# Fitting a nanobody to a Ly6/PLAUR domain protein

A binder at this site has to cover a stretch of methionine, aliphatic and aromatic side chains while accommodating the charged groups among them. Burying nonpolar surface pays, but burying a charge without a partner is costly. The target is phospholipase A2 inhibitor and Ly6/PLAUR domain-containing protein-like isoform X1 from Geotrypetes seraphini, possibly just one domain of it, and the binder is a 116-residue nanobody. All structures and binding effects here are computed, and only experiments could confirm them.

Target sequence: MDAFFISVWILAAVINTGTSLTCTMCMSLNGANCVSTENETCKSTVTTCETVMLEFKIKENVTTALVRSCTRFPFDCKVPYRSFSGETFSFMFQVKCCDSDNCNTDVLSFPPRNSTKNGVQCPVCPVAVDATQCHSNGRNMECTGEETQCLFFAGKMLHPAGKFLQLAFRGCVHSDTCKEKIPPYPESRLEEGSTFQCSPGTT

Starting nanobody: EVQLVESGGGLVQAGGSLRLSCAASGSIFRLNVMGWYRQAPGKQRVVVASILSNGDTDYSNSVKGRFTISRDNAKNTVYLQMNSLKPEDTAVYYCWLQDGLWGNYWGQGTQVTVSS

Modelled complex:
Amino acid sequence: MDAFFISVWILAAVINTGTSLTCTMCMSLNGANCVSTENETCKSTVTTCETVMLEFKIKENVTTALVRSCTRFPFDCKVPYRSFSGETFSFMFQVKCCDSDNCNTDVLSFPPRNSTKNGVQCPVCPVAVDATQCHSNGRNMECTGEETQCLFFAGKMLHPAGKFLQLAFRGCVHSDTCKEKIPPYPESRLEEGSTFQCSPGTT
Amino acid sequence: EVQLVESGGGLVQAGGSLRLSCAASGSIFRLNVMGWYRQAPGKQRVVVASILSNGDTDYSNSVKGRFTISRDNAKNTVYLQMNSLKPEDTAVYYCWLQDGLWGNYWGQGTQVTVSS
């Protein structure tokens, strides 16, 4: 009997009977600092830890939030940056994943925004309380950087400040947001009347 | 691992009352949302009521004034007091938890049937 096969078998057995992943667990809704941190043991099917940082800007008001946890949403970890922008708002979030115990402690920062116009135009509306009040009337914005598609989103969202908001948005969106069907906020309740519509925009 | 355990569904005559409860277990952020959705046959699942960890509540128009949502943060348990029940309230009621920015969890559902 080959000692190599015995070693592989023992390693596999240890993995099967062994440890669930543990991750750092914390949330901050007022910046990139967690005031207190804990560890959590992940569900046996969860193999990664995540850090999610988001920035939501409306006019001059900026909210930054950070969450560290066992993976709660299966983001594509190869896409480190997502965004959605309108005339009076921008939303950005960054995800970093890792796969060892309590590995999710990195300090995140957003890359510099590319403000170069990219030739795409998208309909816009004032931020509104539902889809019926979000009409463009022919108004467009010029998209920048990697925001190469248009998004019309309407739904109920948990704002990082801990409040429900029923809002509707039109603007320029990062193409990977459309591929993943990720709402610009945490999984919005896709109730009857909710809207998530991507389009290529006009050039 | 987060689990949601529901109770309190059943059959009741129109005008009657039921009380649903749902206990959440596992590692849960202090800021979270609990609530109830319902799904009538052939329809989409829709929100009934929700309550934030700070006690703020939200109700669908169809149940406002008849249903009351409440929670016990020490037990991570949400309650739905359903009064003045109507046949159109007949549905499977699902407990719901949003924990973290993108963490969504659902109960298995409990049947509520309101006979005329």
């Amino acid at each position: 009997m080959d000692a190599f096969f015995i070693s592989v078998w023992i390693l596999a057995a240890v993995i099967n009977t062994g440890t669930s992943l543990t991750c750092t667990m914390c949330m901050s809704l007022n910046g990139a600092n967690c005031v207190s941190t804990e560890n959590e043991t992940c569900k046996s099917t969860v193999t990664t830890c995540e850090t999610v940082m988001l920035e939501f800007k409306i006019k001059e008001n900026v909210t930054t939030a950070l969450v560290r946890s066992c993976t709660r949403f299966p983001f594509d970890c190869k896409v480190p940056y997502r965004s959605f922008s309108g005339e009076t708002f921008s939303f950005m979030f960054q995800v970093k994943c890792c796969d060892s115990d309590n590995c999710n402690t990195d300090v995140l920062s957003f890359p510099p925004r590319n403000s170069t116009k990219n030739g795409v135009q998208c309909p816009v509306c004032p931020v509104a309380v539902d889809a019926t009040q979000c009409h463009s009337n022919g108004r467009n914005m010029e998209c920048t950087g990697e925001e190469t598609q248009c998004l019309f989103f309407a739904g109920k969202m948990l704002h990082p400040a801990g409040k429900f908001l029923q809002l509707a948005f039109r603007g320029c969106v990062h193409s990977d947001t459309c591929k993943e069907k990720i709402p610009p906020y945490p999984e919005s309740r896709l109730e009857e009347g909710s809207t998530f519509q991507c389009s290529p925009g006009t050039t | 691992e987060v689990q949601l355990v529901e109770s309190g569904g059943g059959l009741v005559q129109a005008g009657g009352s039921l009380r649903l409860s749902c206990a959440a277990s596992g590692s849960i952020f202090r800021l979270n949302v609990m609530g109830w959705y319902r799904q009538a046959p052939g329809k989409q699942r829709v929100v009934v009521a929700s309550i934030l960890s700070n006690g703020d509540t939200d109700y669908s128009n169809s149940v406002k004034g008849r249903f009351t949502i409440s929670r016990d943060n020490a037990k991570n348990t949400v309650y739905l007091q359903m009064n003045s029940l109507k046949p159109e309230d007949t549905a499977v009621y699902y407990c719901w938890l949003q924990d973290g920015l993108w963490g969504n969890y659902w109960g298995q559902g409990t049947q509520v049937t309101v006979s005329s």

Numbering is sequential along each chain, with no antibody scheme. Substitutions are always in the binder, and each variant is built on and compared with the current lead, initially the starting nanobody.

## CDR1 and CDR3 around the target's R72

With I28T and L101F, predicted binding comes out far weaker than for the current lead. In the lead, binder I28 only grazes the target's M25, while L101 packs against the target's L54 and V67. The variant cannot be placed on the target with confidence, so there are no new contacts to show which change is responsible. Neither is kept.

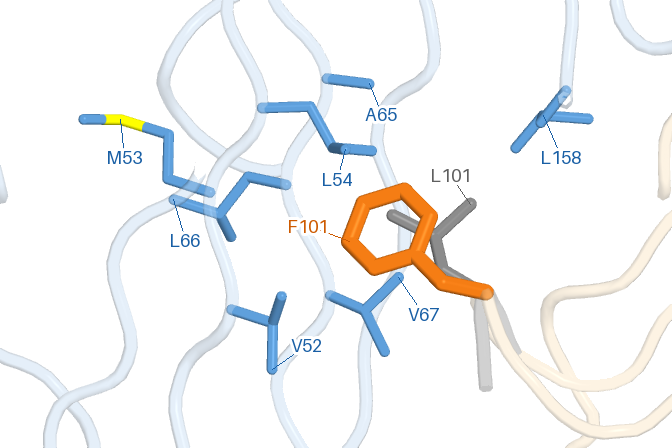
L101F near target L54 and V67, with the old side chain in gray, the new one in orange and target residues in blue. Throughout, dashed lines are the polar contacts of just the one model drawn; the text counts only contacts that most of the models share.

The combination F29Q, W102M and N104Y is predicted to destabilize the complex severely. Binder F29 lies across target M25, C26, M27, V67, S69 and R72, and W102 sits against target V52, F73, F75 and F93. N104 merely brushes the target's E187. No reliable pose emerges, but trading two well-packed aromatics for flexible side chains is a plausible cause.

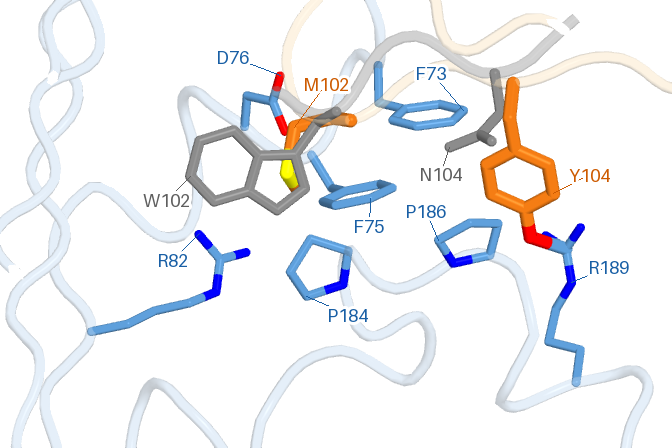
W102M and N104Y near target F73, F75, P184 and P186.

The likely effect of S27Y with S50W is that binding gets much weaker. Binder S27 touches target M25 and E40 and hydrogen-bonds through its backbone to R72, whereas S50 is at the fringe of target F164 and R189. Large rings replacing serines could crowd either spot, though that is a guess without a dependable model of the complex.

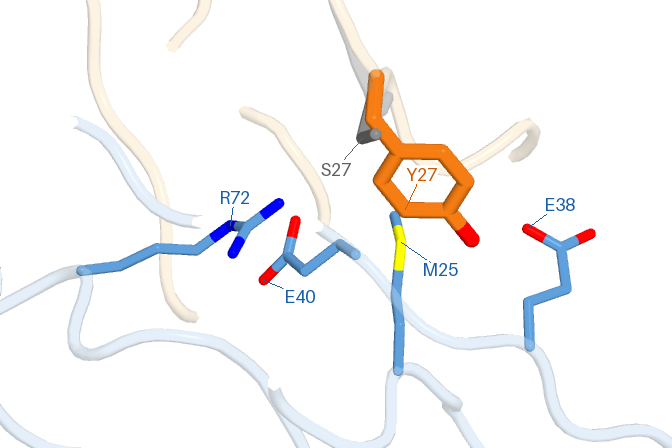
S27Y laid onto the earlier design's pose, near target M25, E40 and R72.

For F29S with Q98R, the computed binding verdict is that it worsens. Serine removes the ring covering the target's M25–M27 stretch, and arginine replaces a glutamine that hardly reaches target L158, P186 and E187. The variant's placement is uncertain, but the lost ring is the more obvious suspect.

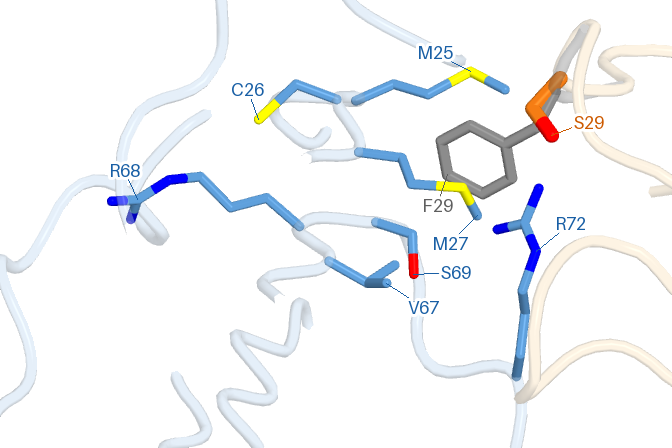
F29S laid onto the earlier design's pose, near target M25, M27 and V67.

Binding-wise, the F29S and D99E variant is predicted to be badly impaired. Binder D99 makes a salt bridge and a backbone hydrogen bond with the target's R72. Glutamate preserves the charge, which again points toward the missing ring at 29, although no trustworthy pose is available to check. The starting nanobody remains the lead.

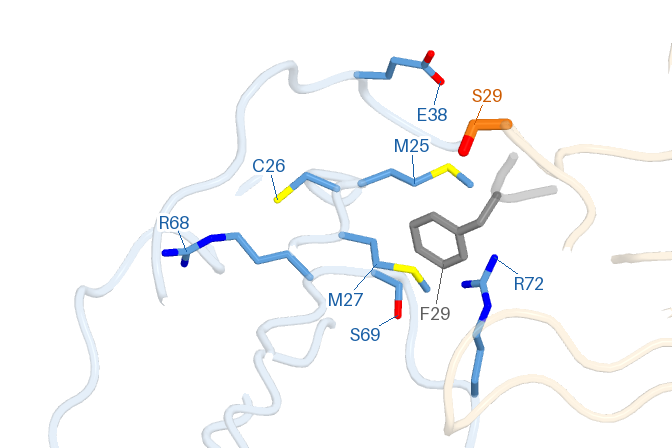
F29S laid onto the earlier design's pose, beside target C26, S69 and R72.

## The CDR3 loop and the hydrophobic face

Q98R together with L101F likely favors complex formation. R98 packs against the target's Y185, where glutamine had only glancing contacts nearby. F101 keeps the leucine's contact with target V67 and, in place of L54, reaches M27, L29 and P160. A broad ring plausibly covers this nonpolar surface better. The gain comes despite losing D99's backbone bond to target R72 and W102's contact with target F93.

Both substitutions enter the current lead. Each has already appeared in a poorer variant with a different partner, so a combination's result is a weak guide to its individual members.

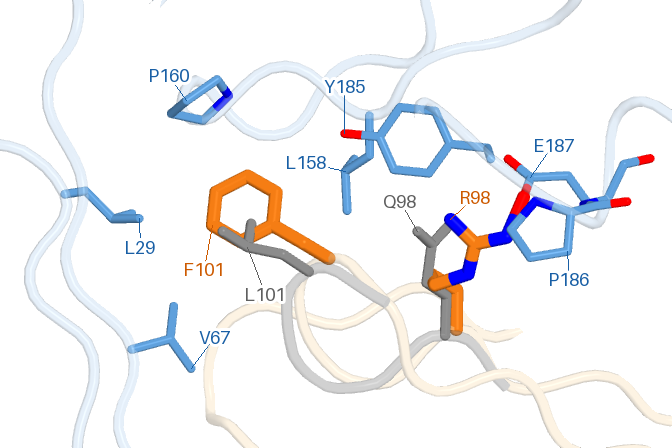
L101F and Q98R near target L29, V67, P160 and Y185.

With S27Q and W102F, modelled binding comes out stronger than for the current lead. Q27 retains the contacts with target M25 and E40, and exchanges serine's backbone bond to R72 for hydrogen bonds to the target backbone at N39 and T41. Its longer, amide-tipped side chain suits an exposed strand.

F102 stays against target V52, L54 and F75 but gives up the tryptophan's contacts with V67 and F73, and binder F29 loses touch with target R72. The new hydrogen bonds may supply the gain, but the two changes are not tested separately. Both are carried forward.

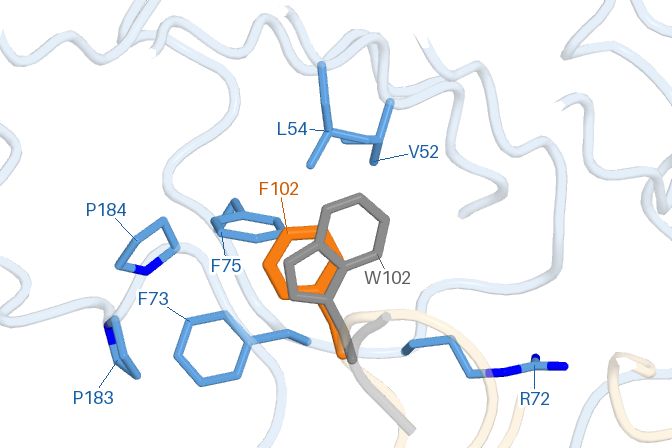
W102F among target V52, L54, F73 and F75.

Pairing D99Q with F101M is expected to destabilize the complex sharply. Neutral glutamine cannot form D99's salt bridge to target R72, and methionine replaces a ring that in this lead spans target M27, L29, L54, A65, V67 and P160. The variant finds no convincing pose, and either loss could account for that.

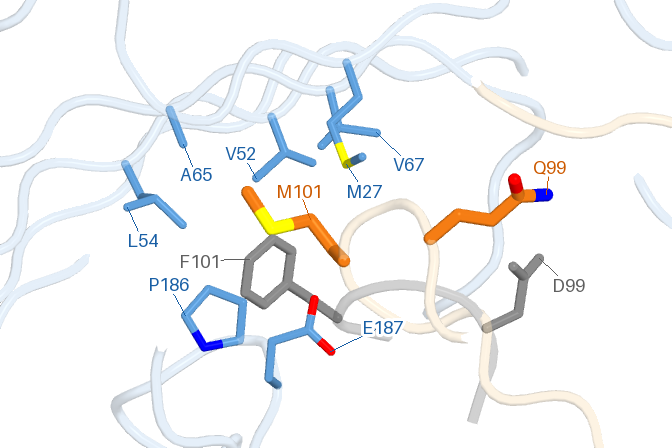
F101M and D99Q, with target M27, L54, V67 and E187 among the residues drawn.

## CDR2 and the target's G162–F164 strand

The likely effect of L52N with D99E is that binding gets weaker. Binder N52 gives up the leucine's packing on target K163, instead touching G162 and hydrogen-bonding to the backbone of A161. E99 still forms the salt bridge with target R72.

Elsewhere, binder V33, W96 and R98 pick up target G162, F164 and L158 respectively, but L31 loses target L158 and F101 loses target M27 and L29. The new contacts apparently do not repay the lost hydrophobic packing, and the lead stands.

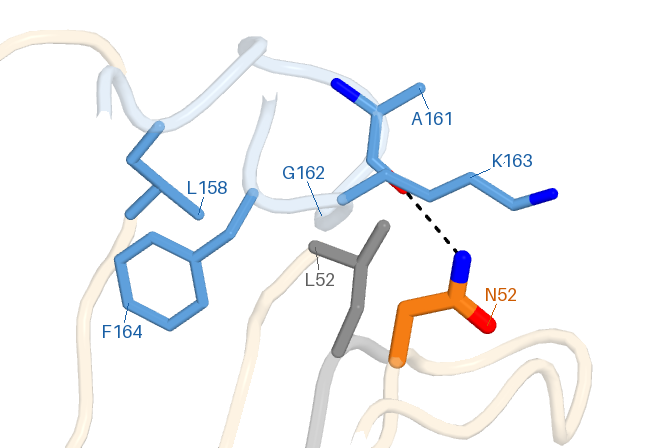
L52N beside target A161, G162 and K163.

For S50L, S53T and N54D, the predicted binding verdict is an improvement. Binder position 50 just skims the target's F164 both before and after, and 53 has no persistent contact either way. D54 actually loses the asparagine's hydrogen bond to the backbone of target G162.

Farther away, binder F29 regains target R72 and D56 settles against target F164, while F102 loses target L54. The direct contacts do not explain the gain, though a subtle reshaping of CDR2 might. All three substitutions join the current lead.

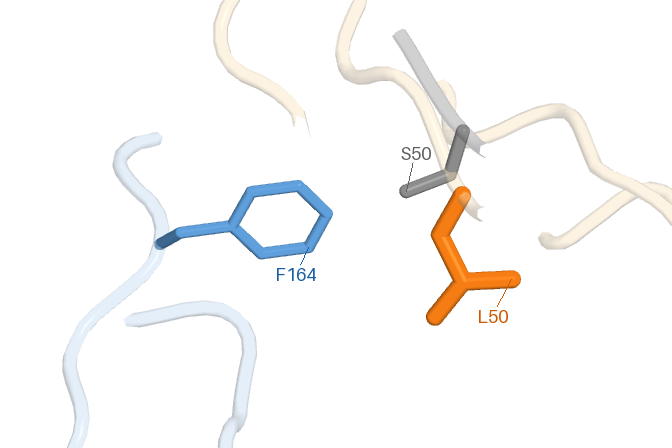
S50L next to target F164.

## Aromatic positions and neighboring loop residues

Binding-wise, the Y59F and F102S variant is computed to be impaired. Binder position 59 makes no lasting target contact with either ring. In this lead F102 nestles among target V52, F73, F75, F93 and P184, whereas serine only grazes E50, R72 and F73. Binder W96 also loses target P186. Leaving the aromatic patch uncovered is the likeliest explanation.

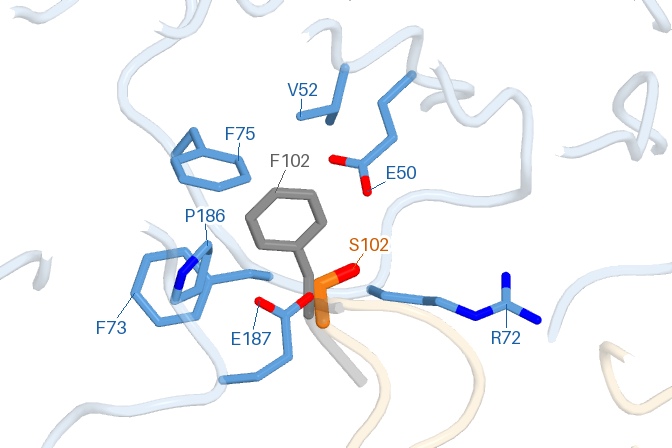
F102S near target V52, F73 and F75.

F29P with Y105D likely disfavors complex formation, and heavily. Proline holds none of the phenylalanine's contacts. D105, replacing a tyrosine that scarcely touches target R72, gains a salt bridge to target K43, and binder R98 and D99 add packing on target Y185 and R72. Meanwhile, binder L31 and F101 both lose target L158, and D56 loses target F164. An added ion pair seems a poor trade for the ring at 29, particularly as proline may also distort CDR1.

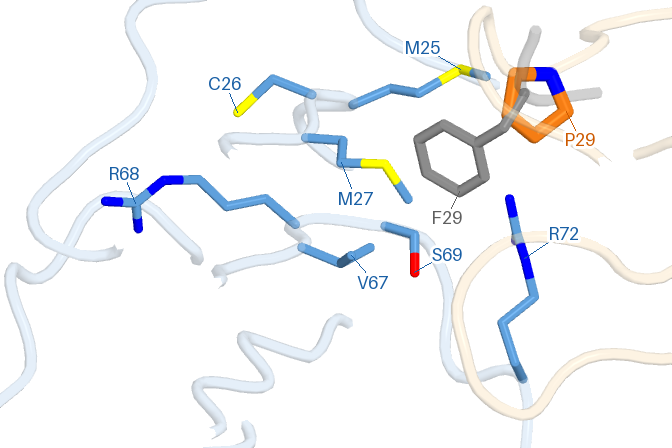
F29P near target M25, M27, V67 and R72.

With Y59P and G103P, predicted binding comes out much weaker than for the current lead. Binder 59 still has no regular target partner, and P103 packs against target R72, which glycine only brushed. However, binder W96 loses target P186, and R98 loses the hydrogen bond it makes in this lead to the backbone of target P184. Proline restricts backbone angles and lacks an amide hydrogen, so either substitution could disturb the binder's shape.

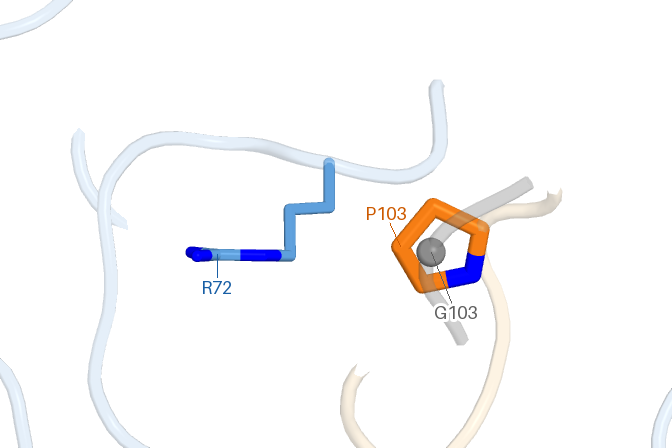
G103P beside target R72.

L52T plus F102E is predicted to destabilize the complex greatly. Binder T52 keeps target F164 and both packs on and hydrogen-bonds to G162, but loses the leucine's contacts with L158 and K163. E102 retains only target F73 and F75 from the hydrophobic patch and brings its negative charge close to the target's E50, which probably repels it.

The pose shifts as well. Binder D56 and D58 gain contacts around target K163 and F164, while L31, W96 and R98 lose their holds on target G162, P186 and P184 respectively.

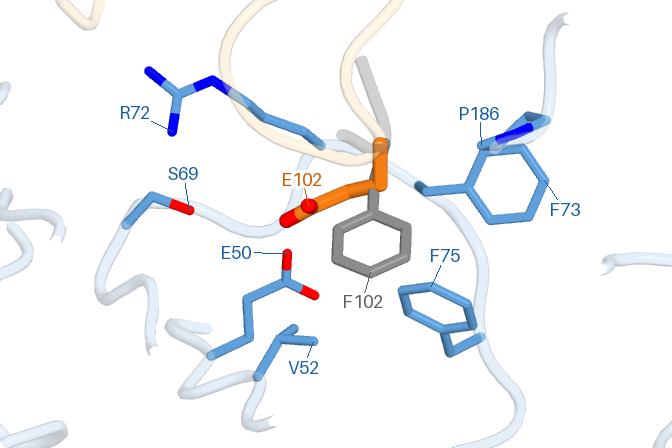
F102E near target E50, F73 and F75.

The likely effect of Q27S, F29S and F102W is that binding gets far weaker. Binder positions 27 and 102 revert to their starting residues, removing the glutamine that bonds to the backbone of target N39 and returning a larger ring to the aromatic patch. The complex cannot be modelled with confidence. Since S27 and W102 are both accommodated in earlier leads, F29S is the main suspect.

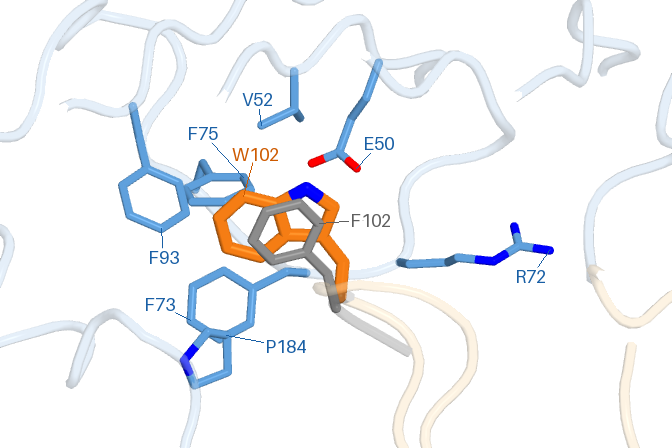
F102W laid onto the earlier design's pose, near target V52, F73, F75 and F93.

## What this surface asks of a binder

The best design overall carries S27Q, S50L, S53T, N54D, Q98R, L101F and W102F. It is predicted to bind far better than the starting nanobody, and its interface is modelled with confidence.

Final nanobody: EVQLVESGGGLVQAGGSLRLSCAASGQIFRLNVMGWYRQAPGKQRVVVALILTDGDTDYSNSVKGRFTISRDNAKNTVYLQMNSLKPEDTAVYYCWLRDGFFGNYWGQGTQVTVSS

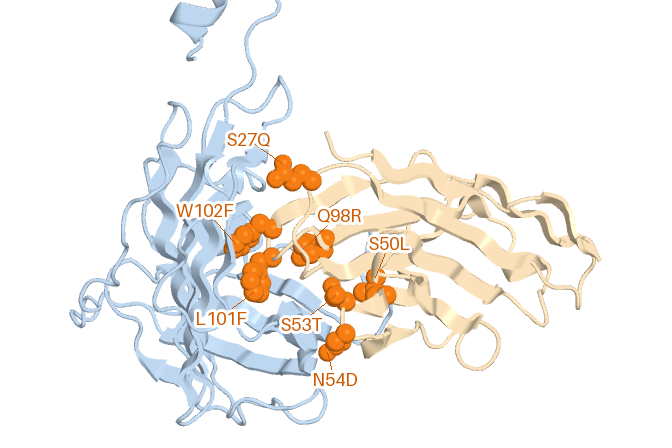
The whole final complex, with the target in pale blue, the binder in pale orange and side chains that differ from the start as orange spheres.

The predictions favor an interface built on three binder aromatics. F29 covers target M25–M27 and V67, F101 spans the nonpolar surface from target M27 to P160, and F102 sits against target V52, F73, F75 and F93, where tryptophan is also accommodated. Every variant replacing F29 fares worse, though each carries other changes too. Binder L31 and L52 extend the hydrophobic cover toward target L158 and F164.

Around that core, the models favor polar groups with definite partners. Binder D99 pairs with target R72 and D58 with target K156, while Q27 and R98 reach the target backbone at N39 and P184. The predictions argue against small or polar replacements for the aromatics, a polar residue at binder 52, a negative charge near target E50 and the prolines tried here. They also suggest that a new hydrogen bond or salt bridge is seldom worth giving up hydrophobic packing at this site.